# Covering the strands of an Fe2OG dioxygenase domain

This site on an Fe2OG dioxygenase domain-containing protein from Spirochaetia posed a mixed chemical problem. Its strands presented backbone groups able to hydrogen-bond, along with aliphatic, aromatic and charged side chains, and a binder had to compensate for the water it displaced from them. All structures and outcomes described here were predicted by a model, and none was checked by experiment.

Target sequence: MGLKDWEAFYSVYRPGSYYRRHIDNFRGKNRRIITFILYLNQNWEKQKGGQLRIYWDPGKASPSSNPGASGIPESRKEIIVSSENDVLKWQECYLDIEPVAGRLVVFYAPELEHEVLPCFSDRYCITGWLRR

Starting minibinder, 85 residues: MRVLRIRLRPSDEAGELAIPIDELERLLRDPGIVLIVDVEVPDIDAEAVMEALRAARGIPKGEPWLVPRASPDSPAPFEFRRRRR

At the start, binder Leu35, Val37 and Val39 paired through their backbones with target Val106, Leu104 and Gly102. The binder's first helix lay against target Ile33, Ile34 and Tyr108, and its second against target Tyr10 and Ile126. Each mutant was made from the current lead, the best design up to that point.

## The first helix and the outer strands

Leucine in place of Glu25, threonine in place of Asp43 and tyrosine in place of Phe80 put the first mutant behind the starting design in the prediction. Leucine could not keep the salt bridge from binder Glu25 to target Arg132. The binder shifted, and its first helix also lost packing, including that of Leu24 on target Ile34. Tyr80 only grazed target Phe9.

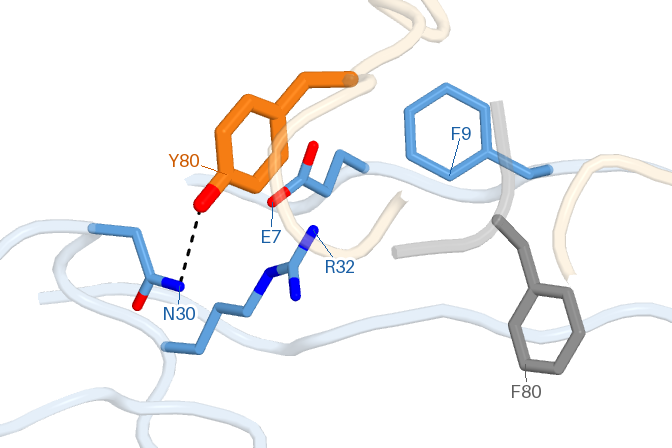
Tyrosine (orange) in place of Phe80 (gray), with target Glu7, Phe9, Asn30 and Arg32 in blue. In every panel, a dashed line is a polar contact in that particular model; a bond that most other predictions lack is treated as absent in the text.

With valine in place of Ile59, glutamate in place of Leu66 and serine in place of Pro72, the binder was less likely to bind, by the model. It settled in a different orientation. Of the old residues only Ile59 had even brushed the target, at Trp6, so local contacts did not explain the result.

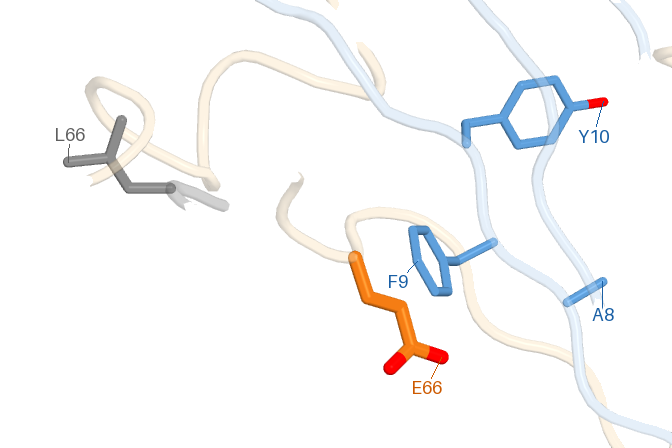
Glutamate in place of Leu66, shown with target Ala8, Phe9 and Tyr10.

A mutant with leucine in place of Arg29, tyrosine in place of Arg69, methionine in place of Phe80 and valine in place of Arg82 came out behind in the prediction. Tyr69 made a backbone hydrogen bond with target Ala8 and Met80 reached target Phe36, but position 29 let go of target Tyr108. The new contacts belonged to a different pose, so they were not simply additions to the old interface.

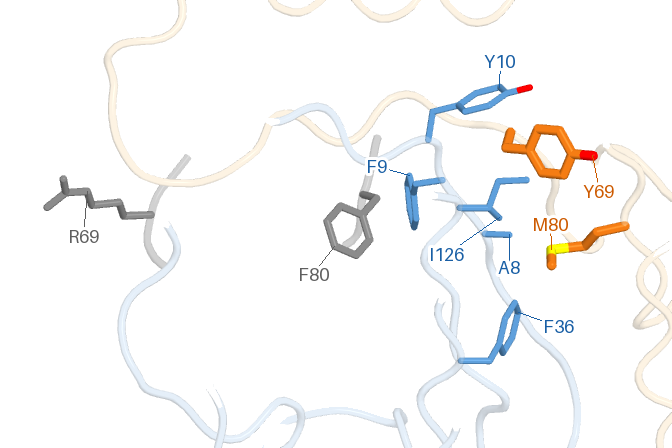
Tyrosine in place of Arg69 and methionine in place of Phe80, with target Ala8, Phe9, Tyr10, Phe36 and Ile126.

Serine in place of Gly15, proline in place of Lys61 and valine in place of Pro68 came out far ahead in the prediction, and this mutant became the current lead. Val68 rested on target Leu104, where proline had made no lasting contact. As the pose shifted, binder Val3, Ile21 and Val34 reached target Leu95, Leu130 and Leu112, respectively. Broader hydrophobic burial may explain the gain, though no single replacement could be credited.

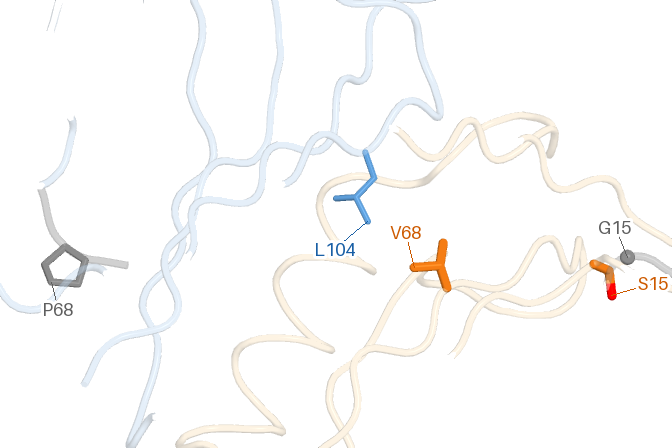
Valine in place of Pro68 and serine in place of Gly15, with target Leu104.

## The paired strand and the loops

Glycine in place of Asp38, methionine in place of Ile59 and leucine in place of Phe80 made binding far less likely, by the model. The salt bridge from binder Asp38 to target Arg103 vanished, as did the packing of position 59 on target Leu3, Asp5 and Leu130. Leu80 kept target Phe36 but traded Leu130 for Trp6. A flexible glycine may also have loosened the paired strand.

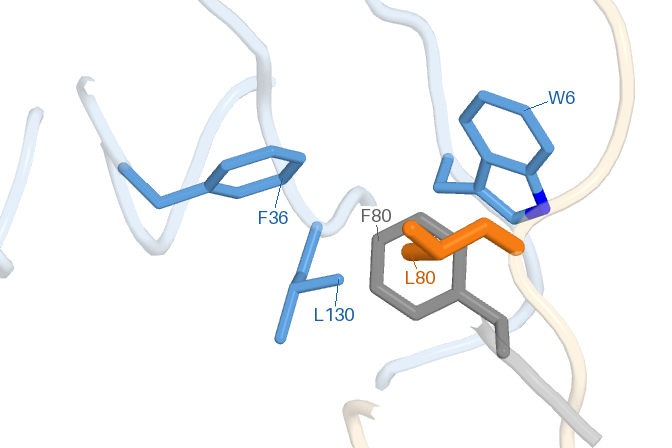
Leucine in place of Phe80, with target Trp6, Phe36 and Leu130.

The next mutant carried glycine in place of Pro31, alanine in place of Val41, aspartate in place of Glu63 and leucine in place of Pro64, and it came out ahead in the prediction. All four were carried into the current lead. Only Ala41 touched the target, lightly, at Gln42. The benefit may have been indirect, since binder Pro61 gained target Leu3 and binder Val34 gained target Phe107, although other packing was lost.

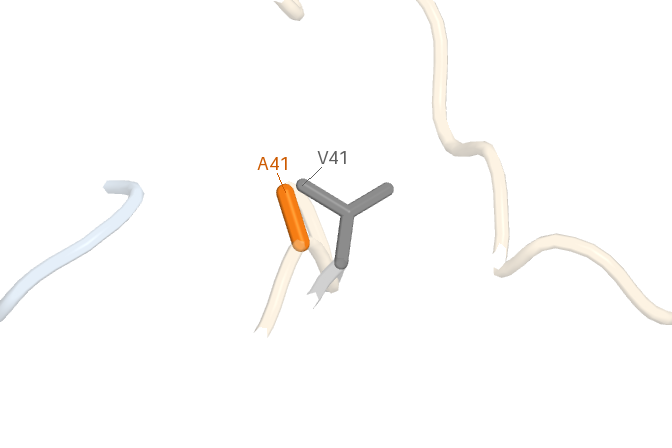
Alanine in place of Val41, with no target residue near enough to draw.

Tyrosine in place of Arg29, methionine in place of Val34, leucine in place of Met50 and isoleucine in place of Phe78 left the prediction about level, and the current lead stayed. Tyr29 kept target Tyr108 without holding a positive charge near target Arg132. Met34 exchanged target Leu112 for Ile97 and Val105, Leu50 kept the same partners, and Ile78 lost target Phe36. Gains and losses may have cancelled.

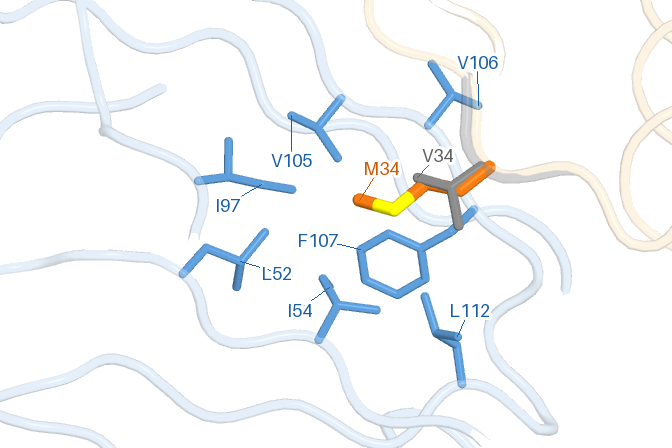
Methionine in place of Val34, with target residues including Ile54, Ile97, Val105, Phe107 and Leu112.

## The helices and the hydrophobic face

By the model, a mutant with isoleucine in place of Val37, arginine in place of Leu53 and alanine in place of Pro61 was less likely to bind. Binder Pro61 had been lying across target Leu3, Lys4, Asp5 and Leu130; alanine kept only Leu3, adding a backbone hydrogen bond. Ile37 preserved the strand pairing. Arg53 still met target Trp6, but its charge may have been costly there.

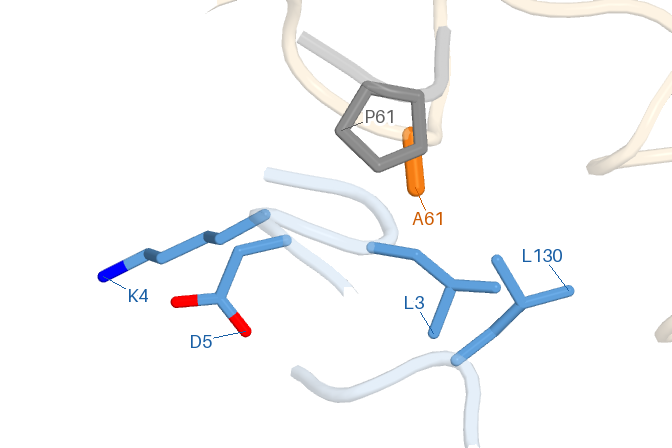
Alanine in place of Pro61, with target Leu3, Lys4, Asp5 and Leu130.

Methionine in place of Arg5, leucine in place of Ile36, aspartate in place of Met50 and glycine in place of Phe78 fell far behind in the prediction. Glycine left nothing to cover target Phe36, Leu38 and Leu104, and Asp50 moved from target Ala8 and Ile126 to Tyr10. Leu36 kept its partners. The lost hydrophobic packing probably outweighed any relief from removing binder Arg5 from beside target Arg103.

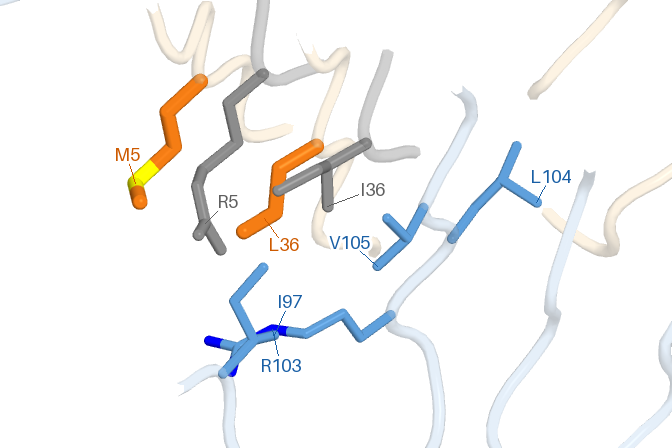
Leucine in place of Ile36 and methionine in place of Arg5, with target Ile97, Arg103, Leu104 and Val105.

With isoleucine in place of both Leu24 and Val37, alanine in place of Leu53 and tyrosine in place of Arg54, the model judged binding far less likely. Position 24 kept target Ile34 but lost Val106, the short Ala53 no longer reached target Trp6, and Tyr54 found no partner. With both helices losing contacts, the binder adopted another pose.

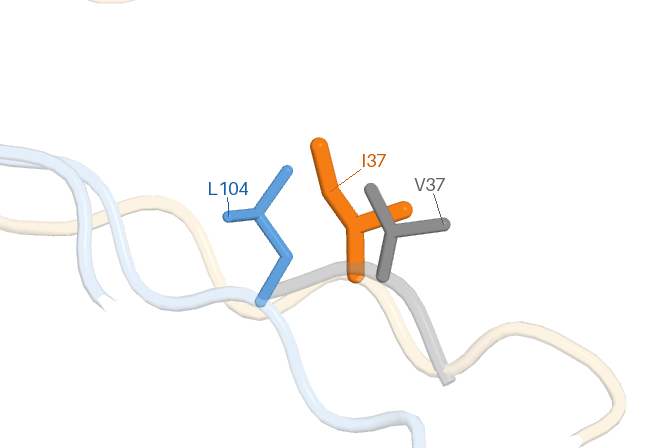
Isoleucine in place of Val37, with target Leu104.

Isoleucine in place of Glu25, tyrosine in place of Ala46 and phenylalanine in place of Val68 came out behind the current lead in the prediction. The new rings lay on target Tyr10 and Leu104, and Ile25 found target Leu3 and Ile34. As with leucine at position 25, however, the salt bridge to target Arg132 was gone, suggesting that nonpolar contact did not make up for it.

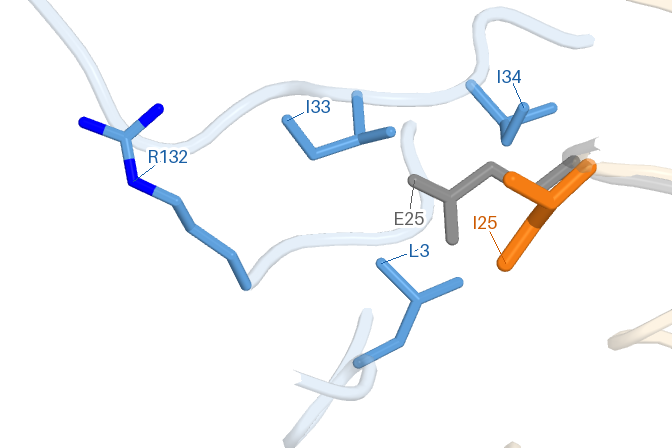
Isoleucine in place of Glu25, with target Leu3, Ile33, Ile34 and Arg132.

A mutant combining asparagine in place of Asp38, arginine in place of Met50, leucine in place of Phe78 and lysine in place of Phe80 was far less likely to bind, by the model. Asn38 reduced the salt bridge with target Arg103 to a hydrogen bond. Arg50 left target Ala8 and Ile126, while Lys80 abandoned target Trp6, Phe36 and Leu130, as charges tend to avoid oily surfaces. Leu78 moved to target Trp6 and Leu130, vacating its own patch.

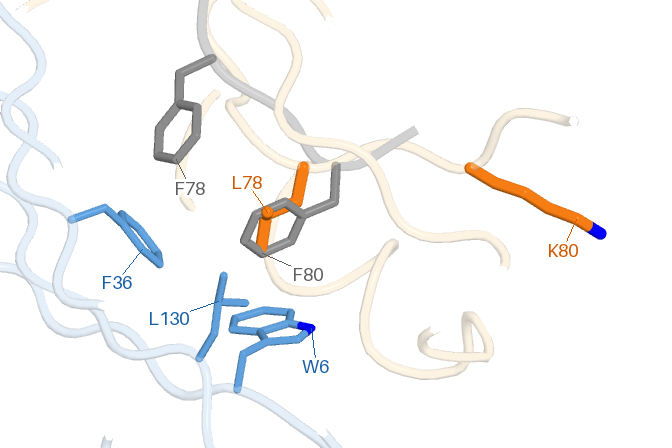
Leucine in place of Phe78 and lysine in place of Phe80, with target Trp6, Phe36 and Leu130.

Asparagine in place of Val3, glutamate in place of Leu24 and tyrosine in place of Gly62 put the binder far behind in the prediction. Position 3 lost target Leu95, and position 24 lost target Ile34 and Val106; these nonpolar side chains presumably offered polar groups nothing in return for shedding water. Tyr62 made no lasting contact, and the pose shifted.

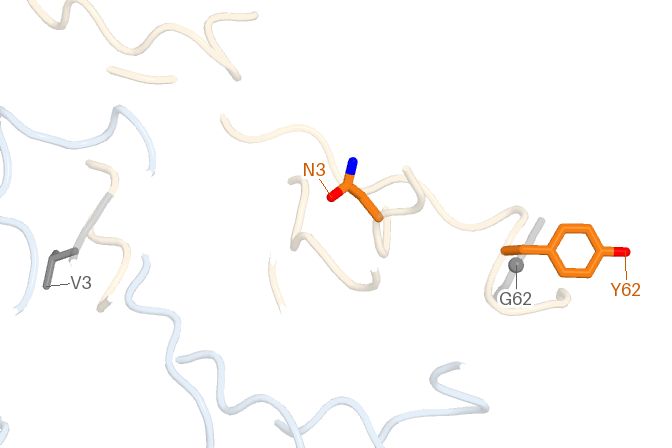
Asparagine in place of Val3 and tyrosine in place of Gly62, with no target residue close enough to draw.

## Backbone contacts and the rim

For isoleucine in place of Val37, proline in place of Val39 and tyrosine in place of Phe78, the model found binding far less likely. Proline has no amide hydrogen, and the backbone bond to target Gly102 disappeared despite new packing nearby. In the shifted pose, Tyr78 lost target Phe36, Leu38 and Leu104. Ile37 again kept its pairing; it was never tried alone, so its share was unknown.

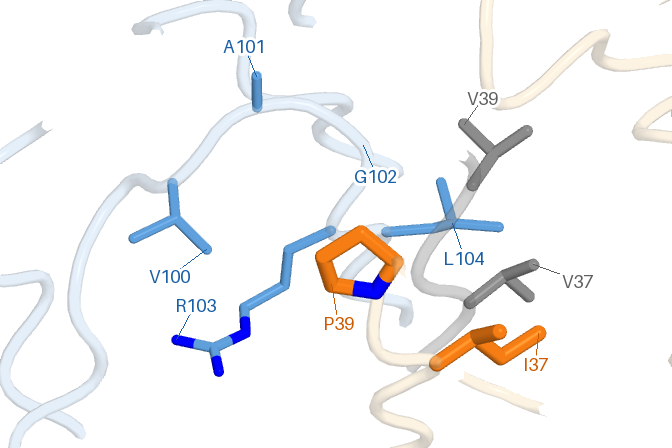
Proline in place of Val39 and isoleucine in place of Val37, with target Val100 through Leu104.

Alanine in place of Ser15, serine in place of both Pro61 and Gly62, and proline in place of Val68 came out about even in the prediction and were not kept. The serines made backbone hydrogen bonds with target Leu3, and Ser61 also with target Lys4, perhaps offsetting the lost proline packing. Restoring Pro68 suggested that valine was not essential there, at least in this combination.

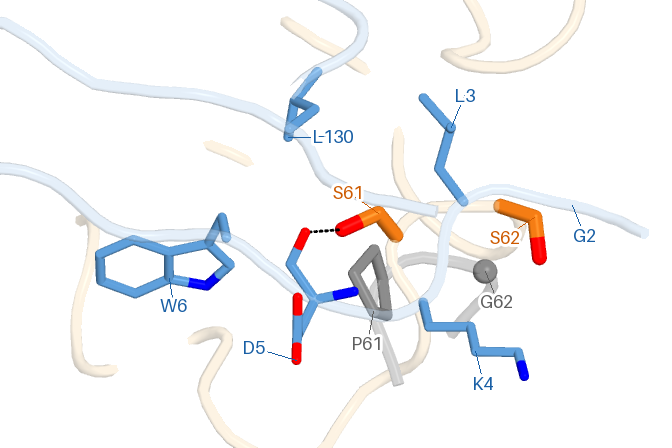
Serine in place of Pro61 and Gly62, with target Gly2 through Trp6 and Leu130.

With methionine in place of both Leu28 and Pro61, and glycine in place of Ala41, binding was about as likely as before, by the model, and the current lead stood. Met28 still covered target Ile34, Val106, Phe107 and Tyr108, and Met61 kept the partners of proline, as might be expected of a flexible nonpolar chain. Gly41 gave up only a faint touch on target Gln42.

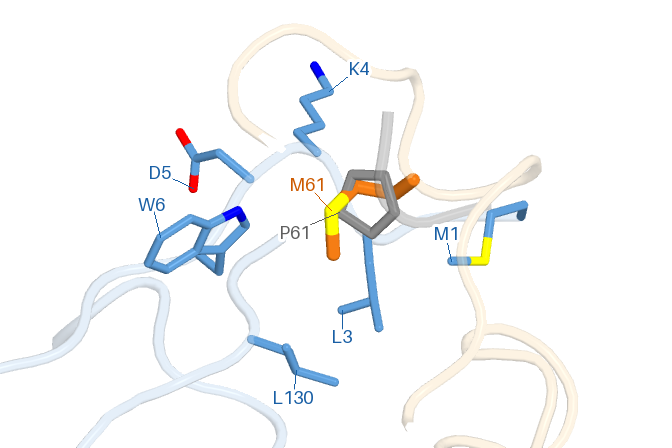
Methionine in place of Pro61, with target residues including Leu3, Lys4, Asp5 and Leu130.

Glycine in place of Ser11, serine in place of Asp43 and threonine in place of Val49 left the prediction essentially unchanged and were not adopted. Positions 11 and 43 had no firm contact before or after. Threonine, shaped much like valine, held target Ile126 but lost Leu38.

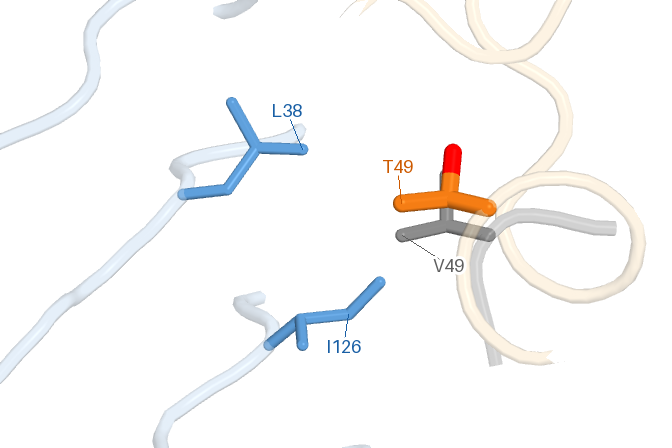
Threonine in place of Val49, with target Leu38 and Ile126.

## The whole interface

The best design overall was the sixth mutant, which came out far ahead of the start in the prediction and had a confidently modelled interface. It carried Ser15, Pro61 and Val68 from the fourth mutant, plus Gly31, Ala41, Asp63 and Leu64.

Final sequence: MRVLRIRLRPSDEASELAIPIDELERLLRDGGIVLIVDVEAPDIDAEAVMEALRAARGIPPGDLWLVVRASPDSPAPFEFRRRRR

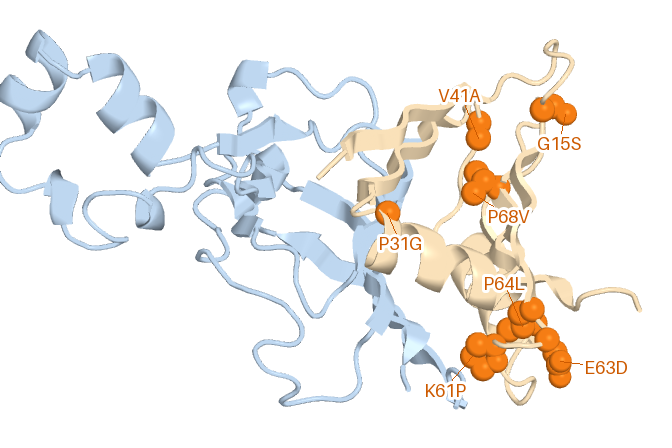
The final complex, with the target pale blue, the binder pale orange and side chains that differ from the start as orange spheres.

The predictions favored a binder strand whose positions 35, 37 and 39 paired with the target backbone, surrounded by nonpolar packing. Binder Phe78 and Phe80 covered the patch around target Phe36, while binder Leu24 and Leu28 covered target Ile34 and Val106. Binder Val3, Met50 and Leu53 met target Leu95, Ile126 and Trp6, respectively. Acidic side chains were favored at binder positions 25 and 38, opposite target Arg132 and Arg103. At binder position 61, either nonpolar packing or a serine-rich loop bonded to the target backbone appeared acceptable.

Because replacements always came in groups, these preferences remained inferences. The model tolerated some similar side chains at binder positions 28, 34, 49, 50 and 78. It disfavored mutants that put charged or strongly polar groups on the hydrophobic face, cut large packing residues down to glycine or alanine, removed either salt bridge, or placed proline in the paired strand.